Minibinder variants against a bacterial SRPBCC family protein

The surface the binder covers on this bacterial SRPBCC family protein is a helical stretch of aspartates, leucines and small residues, together with neighbouring loops and a little strand. A 67-residue minibinder lies across it with two helices. All structures and changes in binding described here are computed, and none has been measured.

Target sequence: MATIIRQTTIDVTPAEAWAALEDFGAVHRRLAAGFVATCTLDAPEVRAITFVNGAAARERLVGVDHDARRLAYSVIESGLGFSHHNAAAQVVEQGERTVFVWTTDLLPDDLADAVAGLMDAGLAAIKATLEHQQPAQ

Starting binder sequence: MSEEEIEEAIFRVRAQLRDARRVRRSFARKLAKGGGLSEKRLRQYRNQYRIWVDDVERLERELEALQ

Structure prediction before any mutation:
């Protein structure tokens, strides 16, 4: 059983970060430009994405909690071959800082190092997207 | 591109390269342990390894162009 938690500070308001995160079908434009290349909605709760390196995935929305600014999803198709996957992204306030927290639970355990690397790359792209496309005002 | 923008780009590409190399290494290790992997799992890991090899090479070229 592997659980991975990664986070980064983002120099925008929590509301701005949440607005981008909760827009499920716009992940490639609003949240993680330069990491996610394309996104189409196969259904309101299922996004088909490609990454800039050519990898592909389909992700199912599991839950949205607007009060907690938390979005949970599961990778239901990918080239990685998960037997179990659930993830959540959450925008939290820590003092005056906005922090984007990303948690993934997965099987098999031997994918943990690869997924951690993907999440680190994704967080860097999320930070860049939010700070450069929608600077705090 | 200003000198500051170039330095920021170098910093970002180095971080991206570190992350991509980590992922490439992870799949390389899985393939080296290859015994006992199903045909489907082996194909998945080979495909992933290829993707990350290509991404590392792309990032290496991008970094060289900035320096």
């Amino acid at each position: 059983m592997a659980t991975i938690i990664r986070q980064t500070t983002i120099d925008v308001t929590p509301a701005e970060a949440w607005a981008a995160l909760e827009d499920f079908g716009a992940v490639h434009r609003r949240l993680a430009a330069g990491f996610v290349a394309t996104c189409t909605l196969d259904a309101p709760e299922v996004r088909a994405i490609t990454f800039v390196n050519g990898a592909a995935a389909r992700e199912r929305l599991v839950g949205v909690d607007h009060d907690a600014r938390r979005l949970a999803y599961s990778v239901i198709e990918s080239g990685l071959g998960f037997s179990h996957h659930n993830a959540a992204a959450q925008v939290v306030e820590q003092g005056e800082r906005t922090v984007f927290v990303w948690t993934t639970d997965l099987l098999p355990d031997d994918l943990a190092d690869a997924v951690a690397g993907l999440m680190d790359a994704g967080l860097a792209a999320i930070k860049a997207t939010l700070e450069h496309q929608q600077p705090a005002q | 591109m200003s000198e500051e923008e170039i330095e920021e780009a170098i910093f970002r590409v180095r971080a991206q390269l570190r992350d991509a190399r980590r992922v490439r290494r992870s799949f390389a290790r899985k393939l080296a342990k290859g015994g006992g992997l199903s045909e489907k799992r082996l194909r998945q890991y080979r495909n992933q390894y290829r993707i990350w090899v290509d991404d590392v090479e792309r990032l290496e070229r991008e970094l060289e162009a900035l320096q």

Mutations always refer to the binder. Each variant is built on the current lead and compared with it, beginning with the starting design.

Per the model, D19R with D55H probably impairs recognition of the target. In the lead, D19 on helix 1 rests on the target's A121, near the like charge of its D120, while D55 on helix 2 touches target N53. Arginine might seem a natural partner for an aspartate, but the variant has no reliable pose in which to check this. Neither mutation is kept.

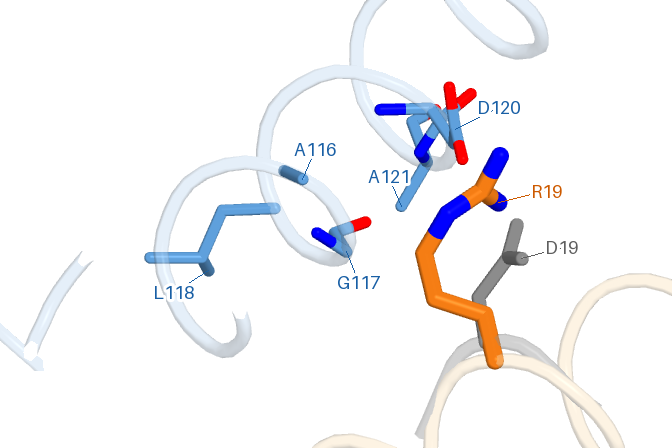
D19R overlaid on the earlier design's pose near target D120 and A121, with the old side chain gray, the new one orange and target residues blue. Dashes in these pictures mark polar contacts in a single prediction; the text goes by what most predictions agree on, which may be fewer bonds.

For D19L with I51H, predicted binding deteriorates sharply. Leucine removes the charge near target D120, while histidine puts a polar ring where helix 2's I51 lies against target N53 and A55. The model cannot place this variant with confidence, so the cause stays open and the starting design remains the lead.

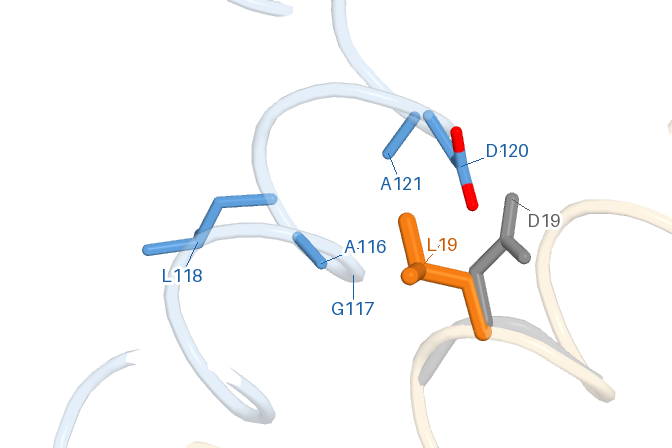
D19L overlaid on the earlier design's pose near target G117, D120 and A121.

The K30W variant is predicted to bind less tightly than the current lead. K30, on helix 1, hydrogen-bonds to the backbone of target D110 and lies against that residue and L111. A rigid indole may be too bulky here, though the pose is too uncertain to show it. The mutation is dropped.

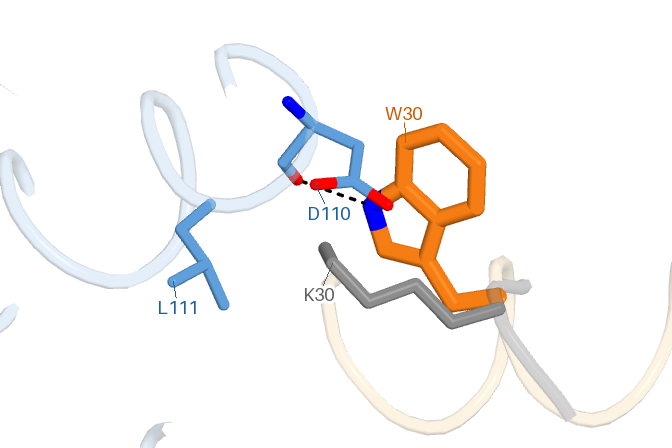
K30W beside target D110 and L111.

R12F with K30L behaves in the model as a greatly improved binder. On helix 1, R12 has no stable partner, whereas F12 settles on target A128, a small nonpolar surface suited to a flat ring. L30 gives up lysine's hydrogen bond and L111 contact but still rests on target D110. The binder's R22 also gains a salt bridge to target D113 and packing against A116 and G117. The credit cannot be divided between the mutations, and both enter the lead.

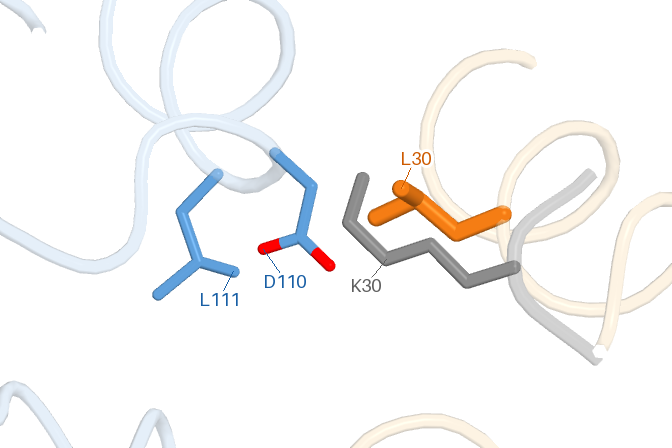
K30L beside target D110 and L111.

F27L probably impairs recognition severely, according to the model. From helix 1, F27 spans the target's L80, L111 and A114, while leucine only grazes L80. The binder's R22 also loses target A116 and G117, and its R41 loses P108, despite new packing elsewhere on helix 1. The branched side chain apparently lacks the reach to fill this hydrophobic patch, and F27 stays.

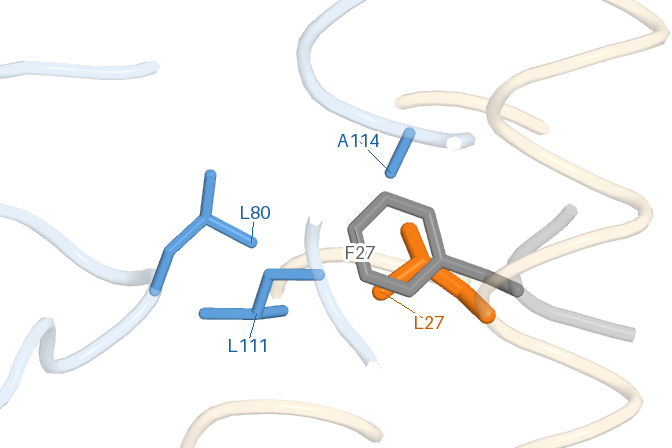
F27L among target L80, L111 and A114.

With Q44R, predicted binding improves. Q44 on helix 2 only brushes the target loop from G79 to G81. Arginine hydrogen-bonds to the backbone of target S78 and G79 and lies against G81, although the binder's Q48 loses its packing on G79. Glycine-rich loops leave their backbone accessible, which plausibly suits a long hydrogen-bond donor. R44 is carried forward.

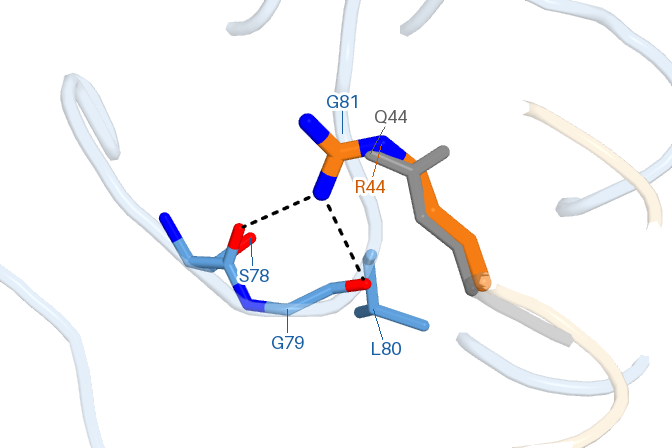
Q44R beside target S78, G79, L80 and G81.

The variant carrying S26D and R29D is expected to bind less tightly than the current lead. On helix 1, S26 hydrogen-bonds to target D113 and R29 forms a salt bridge with it. D26 keeps the packing but brings a like charge close, D29 finds no lasting contact, and the binder's R22 loses its own bridge to D113. Surrounding a carboxylate with more acids is the likely fault, and the pair is discarded.

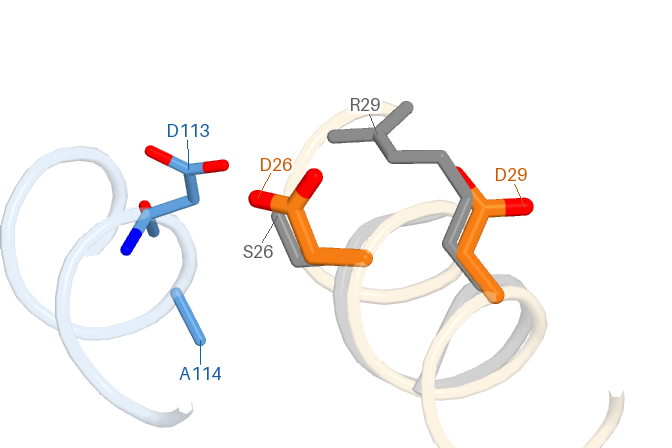
S26D and R29D near target D113 and A114.

W52E comes out of the calculation as an improved binder. The helix 2 tryptophan rests on target L118, and glutamate trades that contact for a hydrogen bond to target N53. The binder's R22 also slips off target A116. A polar partner for the asparagine may be worth more here than a large hydrophobic ring, and E52 joins the lead.

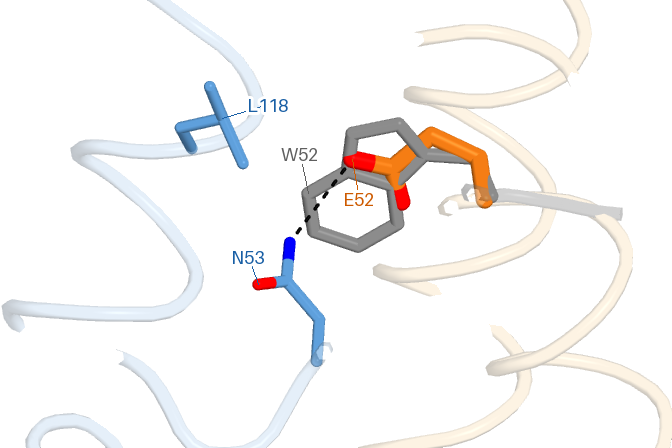
W52E with target N53 and L118.

Per the model, L30K with Y45V probably weakens recognition greatly. In the lead, L30 touches target D110, and Y45 on helix 2 hydrogen-bonds to it while lying against both D110 and L111. Valine has neither the reach nor the hydroxyl for that role. With no dependable pose and lysine restored at the same time, the blame cannot be assigned. Both mutations are dropped.

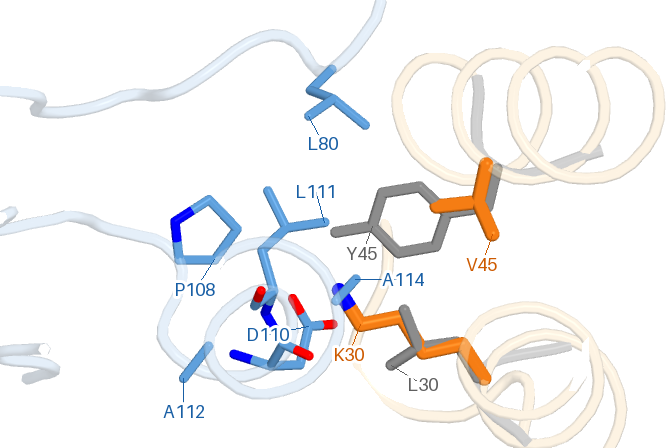
Y45V and L30K overlaid on the earlier design's pose near target P108, D110 and L111.

For D55T, predicted binding persists essentially unchanged. Aspartate sits against target N53, which threonine hardly reaches, and the binder's E52 loses its hydrogen bond there. New packing of binder D19 on target D120, and of binder R22 on target A116, may compensate. The lead keeps D55.

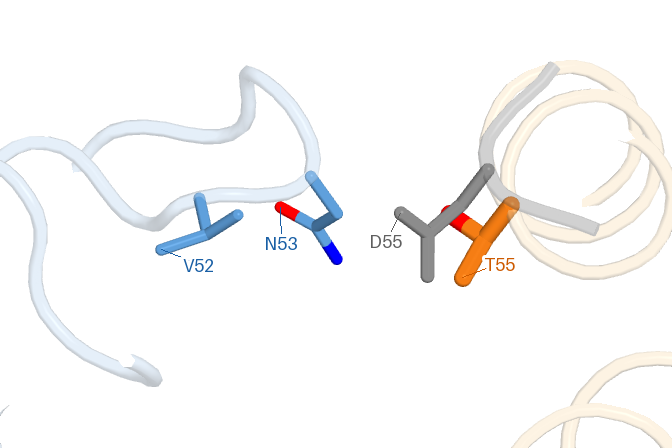
D55T beside target V52 and N53.

The variant with Y45F and Q48T is predicted to bind far less tightly than the current lead. F45 keeps target L111 but loses D110, having no hydroxyl to offer it. On the same helix, threonine only skims target L80, where Q48 sits firmly. The binder's R41 switches to a salt bridge with target D110, abandoning P108 and the backbone of L80 and G81. The lost hydrogen bonds are a plausible cause, though neither mutation is tested alone, and neither is kept.

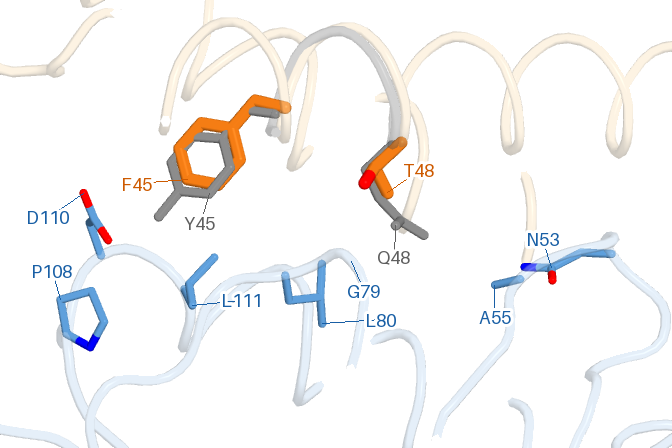
Y45F and Q48T near target G79, L80, D110 and L111.

Q48A with D55H behaves as an improved binder in the model. Alanine gives up most of the contact with target L80, histidine maintains the packing on target N53, and the binder's R58 gains hydrogen bonds to the backbone of target V52 and N53. This end of helix 2 may simply seat better. Both mutations enter the lead. The result suggests that Q48's packing is dispensable, and that H55 need not be what harms the earlier variant with D19R.

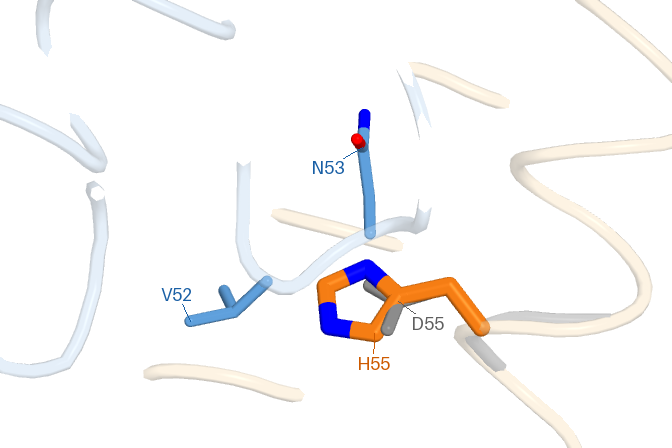
D55H beside target V52 and N53.

The model suggests that F11A with E64A enhances recognition. Neither position 11 on helix 1 nor position 64 on helix 2 holds a steady contact with the target, before or after, so the contacts do not explain the gain. Alanine does favor helices, which might help indirectly. Both mutations are carried forward.

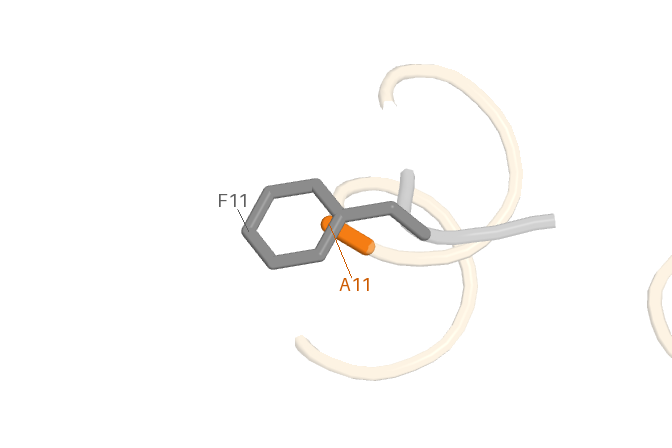
F11A, with no target residue close enough to be drawn.

With F12Y and L30K, predicted binding deteriorates steeply. In the lead, F12 lies on target A125 and A128, and L30 on target D110. Both mutations add polarity to a packing side chain, and the variant has no trustworthy pose. Restoring K30 again accompanies a large loss, but again with a second mutation, so the evidence against lysine is only suggestive. The lead is unchanged.

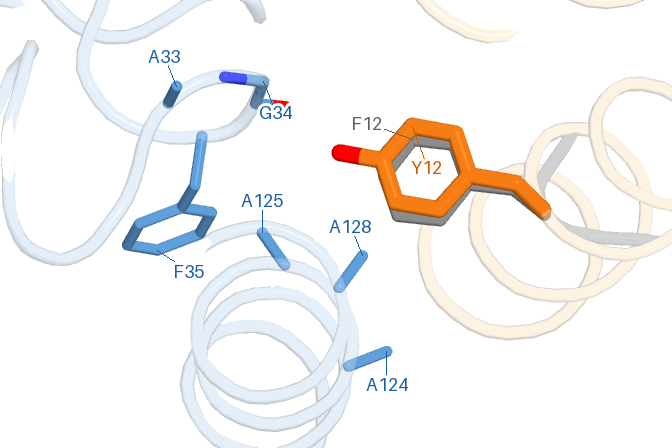
F12Y overlaid on the earlier design's pose near target A124, A125 and A128.

The variant with F27M and L30I is expected to bind about as tightly as the current lead. Methionine holds on to target L111 while losing L80 and A114, and isoleucine rests on target D110 as leucine does. The long, flexible methionine may fit the patch better than leucine at 27, although the contacts only partly explain the difference. Neither mutation is adopted.

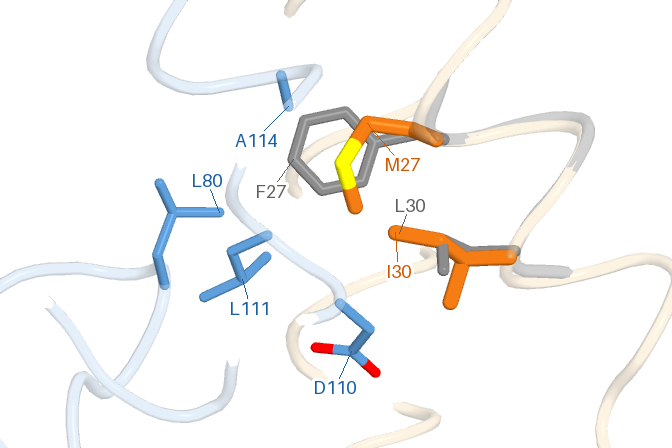
F27M and L30I among target L80, D110, L111 and A114.

L37M is modelled as equivalent to the current lead. L37, in the loop between the binder's helices, makes only glancing contact with target D110, and methionine makes none that lasts. The position seems peripheral, and leucine stays.

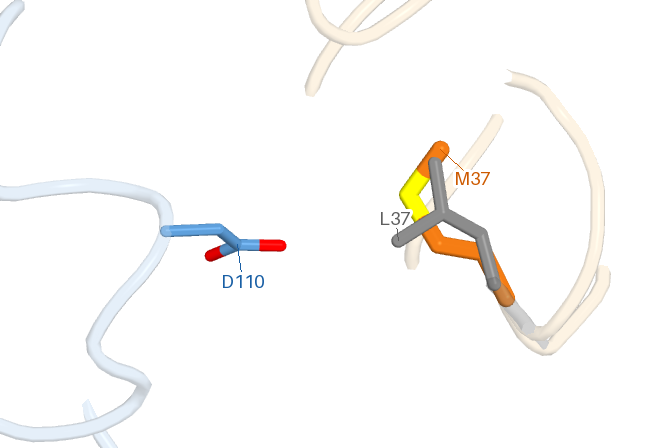
L37M near target D110.

Per the model, D19A with R58K probably leaves recognition intact. Alanine removes the like charge near target D120 and keeps the packing on A121, but gives up packing on D120 and a hydrogen bond to the A121 backbone. K58 loses arginine's hydrogen bonds to target V52 and N53, while the binder's H55 picks up contact with V52. Gains and losses may cancel, and the pair is not kept.

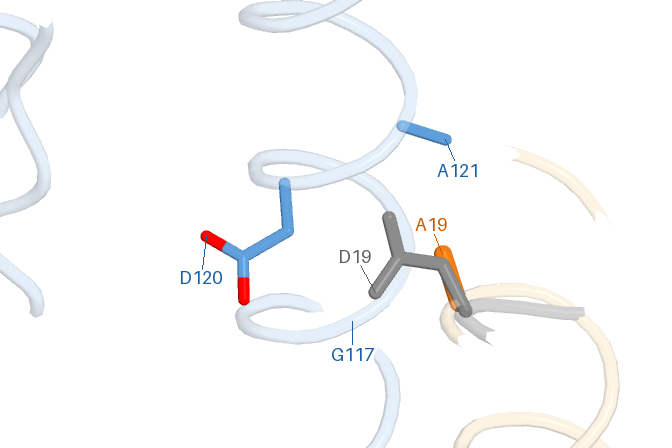
D19A near target G117, D120 and A121.

The best design overall carries F11A, R12F, K30L, Q44R, Q48A, W52E, D55H and E64A. It is predicted to bind far better than the start, and its interface is modelled with confidence.

Final binder sequence: MSEEEIEEAIAFVRAQLRDARRVRRSFARLLAKGGGLSEKRLRRYRNAYRIEVDHVERLERELAALQ

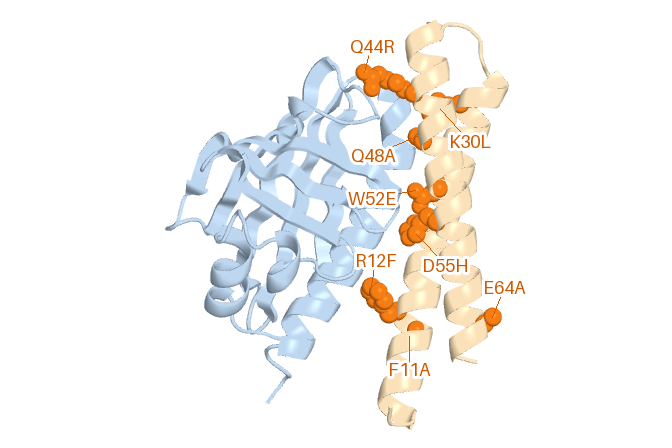
The final complex, with the target pale blue, the binder pale orange and side chains that differ from the start as orange spheres.

Along binder helix 1, the predictions favor phenylalanine at 12 over the target's A125 and A128, a far-reaching hydrophobe at 27, and leucine or isoleucine at 30. F27 covers target L80, L111 and A114, with the binder's V23 packing nearby, and methionine is tolerated in its place alongside I30. The target's acidic D113 is best met by binder R22, S26 and R29, with R22 also bridging to target D120.

Along binder helix 2, they favor hydrogen bonding: R41 and R44 to the target backbone from S78 to G81, Y45 to target D110, and E52 to target N53, against which binder I51 and H55 also pack. Binder position 48 can be alanine, and 19 and 58 accept alanine and lysine together. The predictions argue against leucine at 27, tryptophan at 30 and acids facing target D113. Less certainly, because the evidence comes from paired mutations, they also disfavor lysine at 30, tyrosine at 12, arginine or leucine at 19, histidine at 51 and any loss of the Y45 hydroxyl.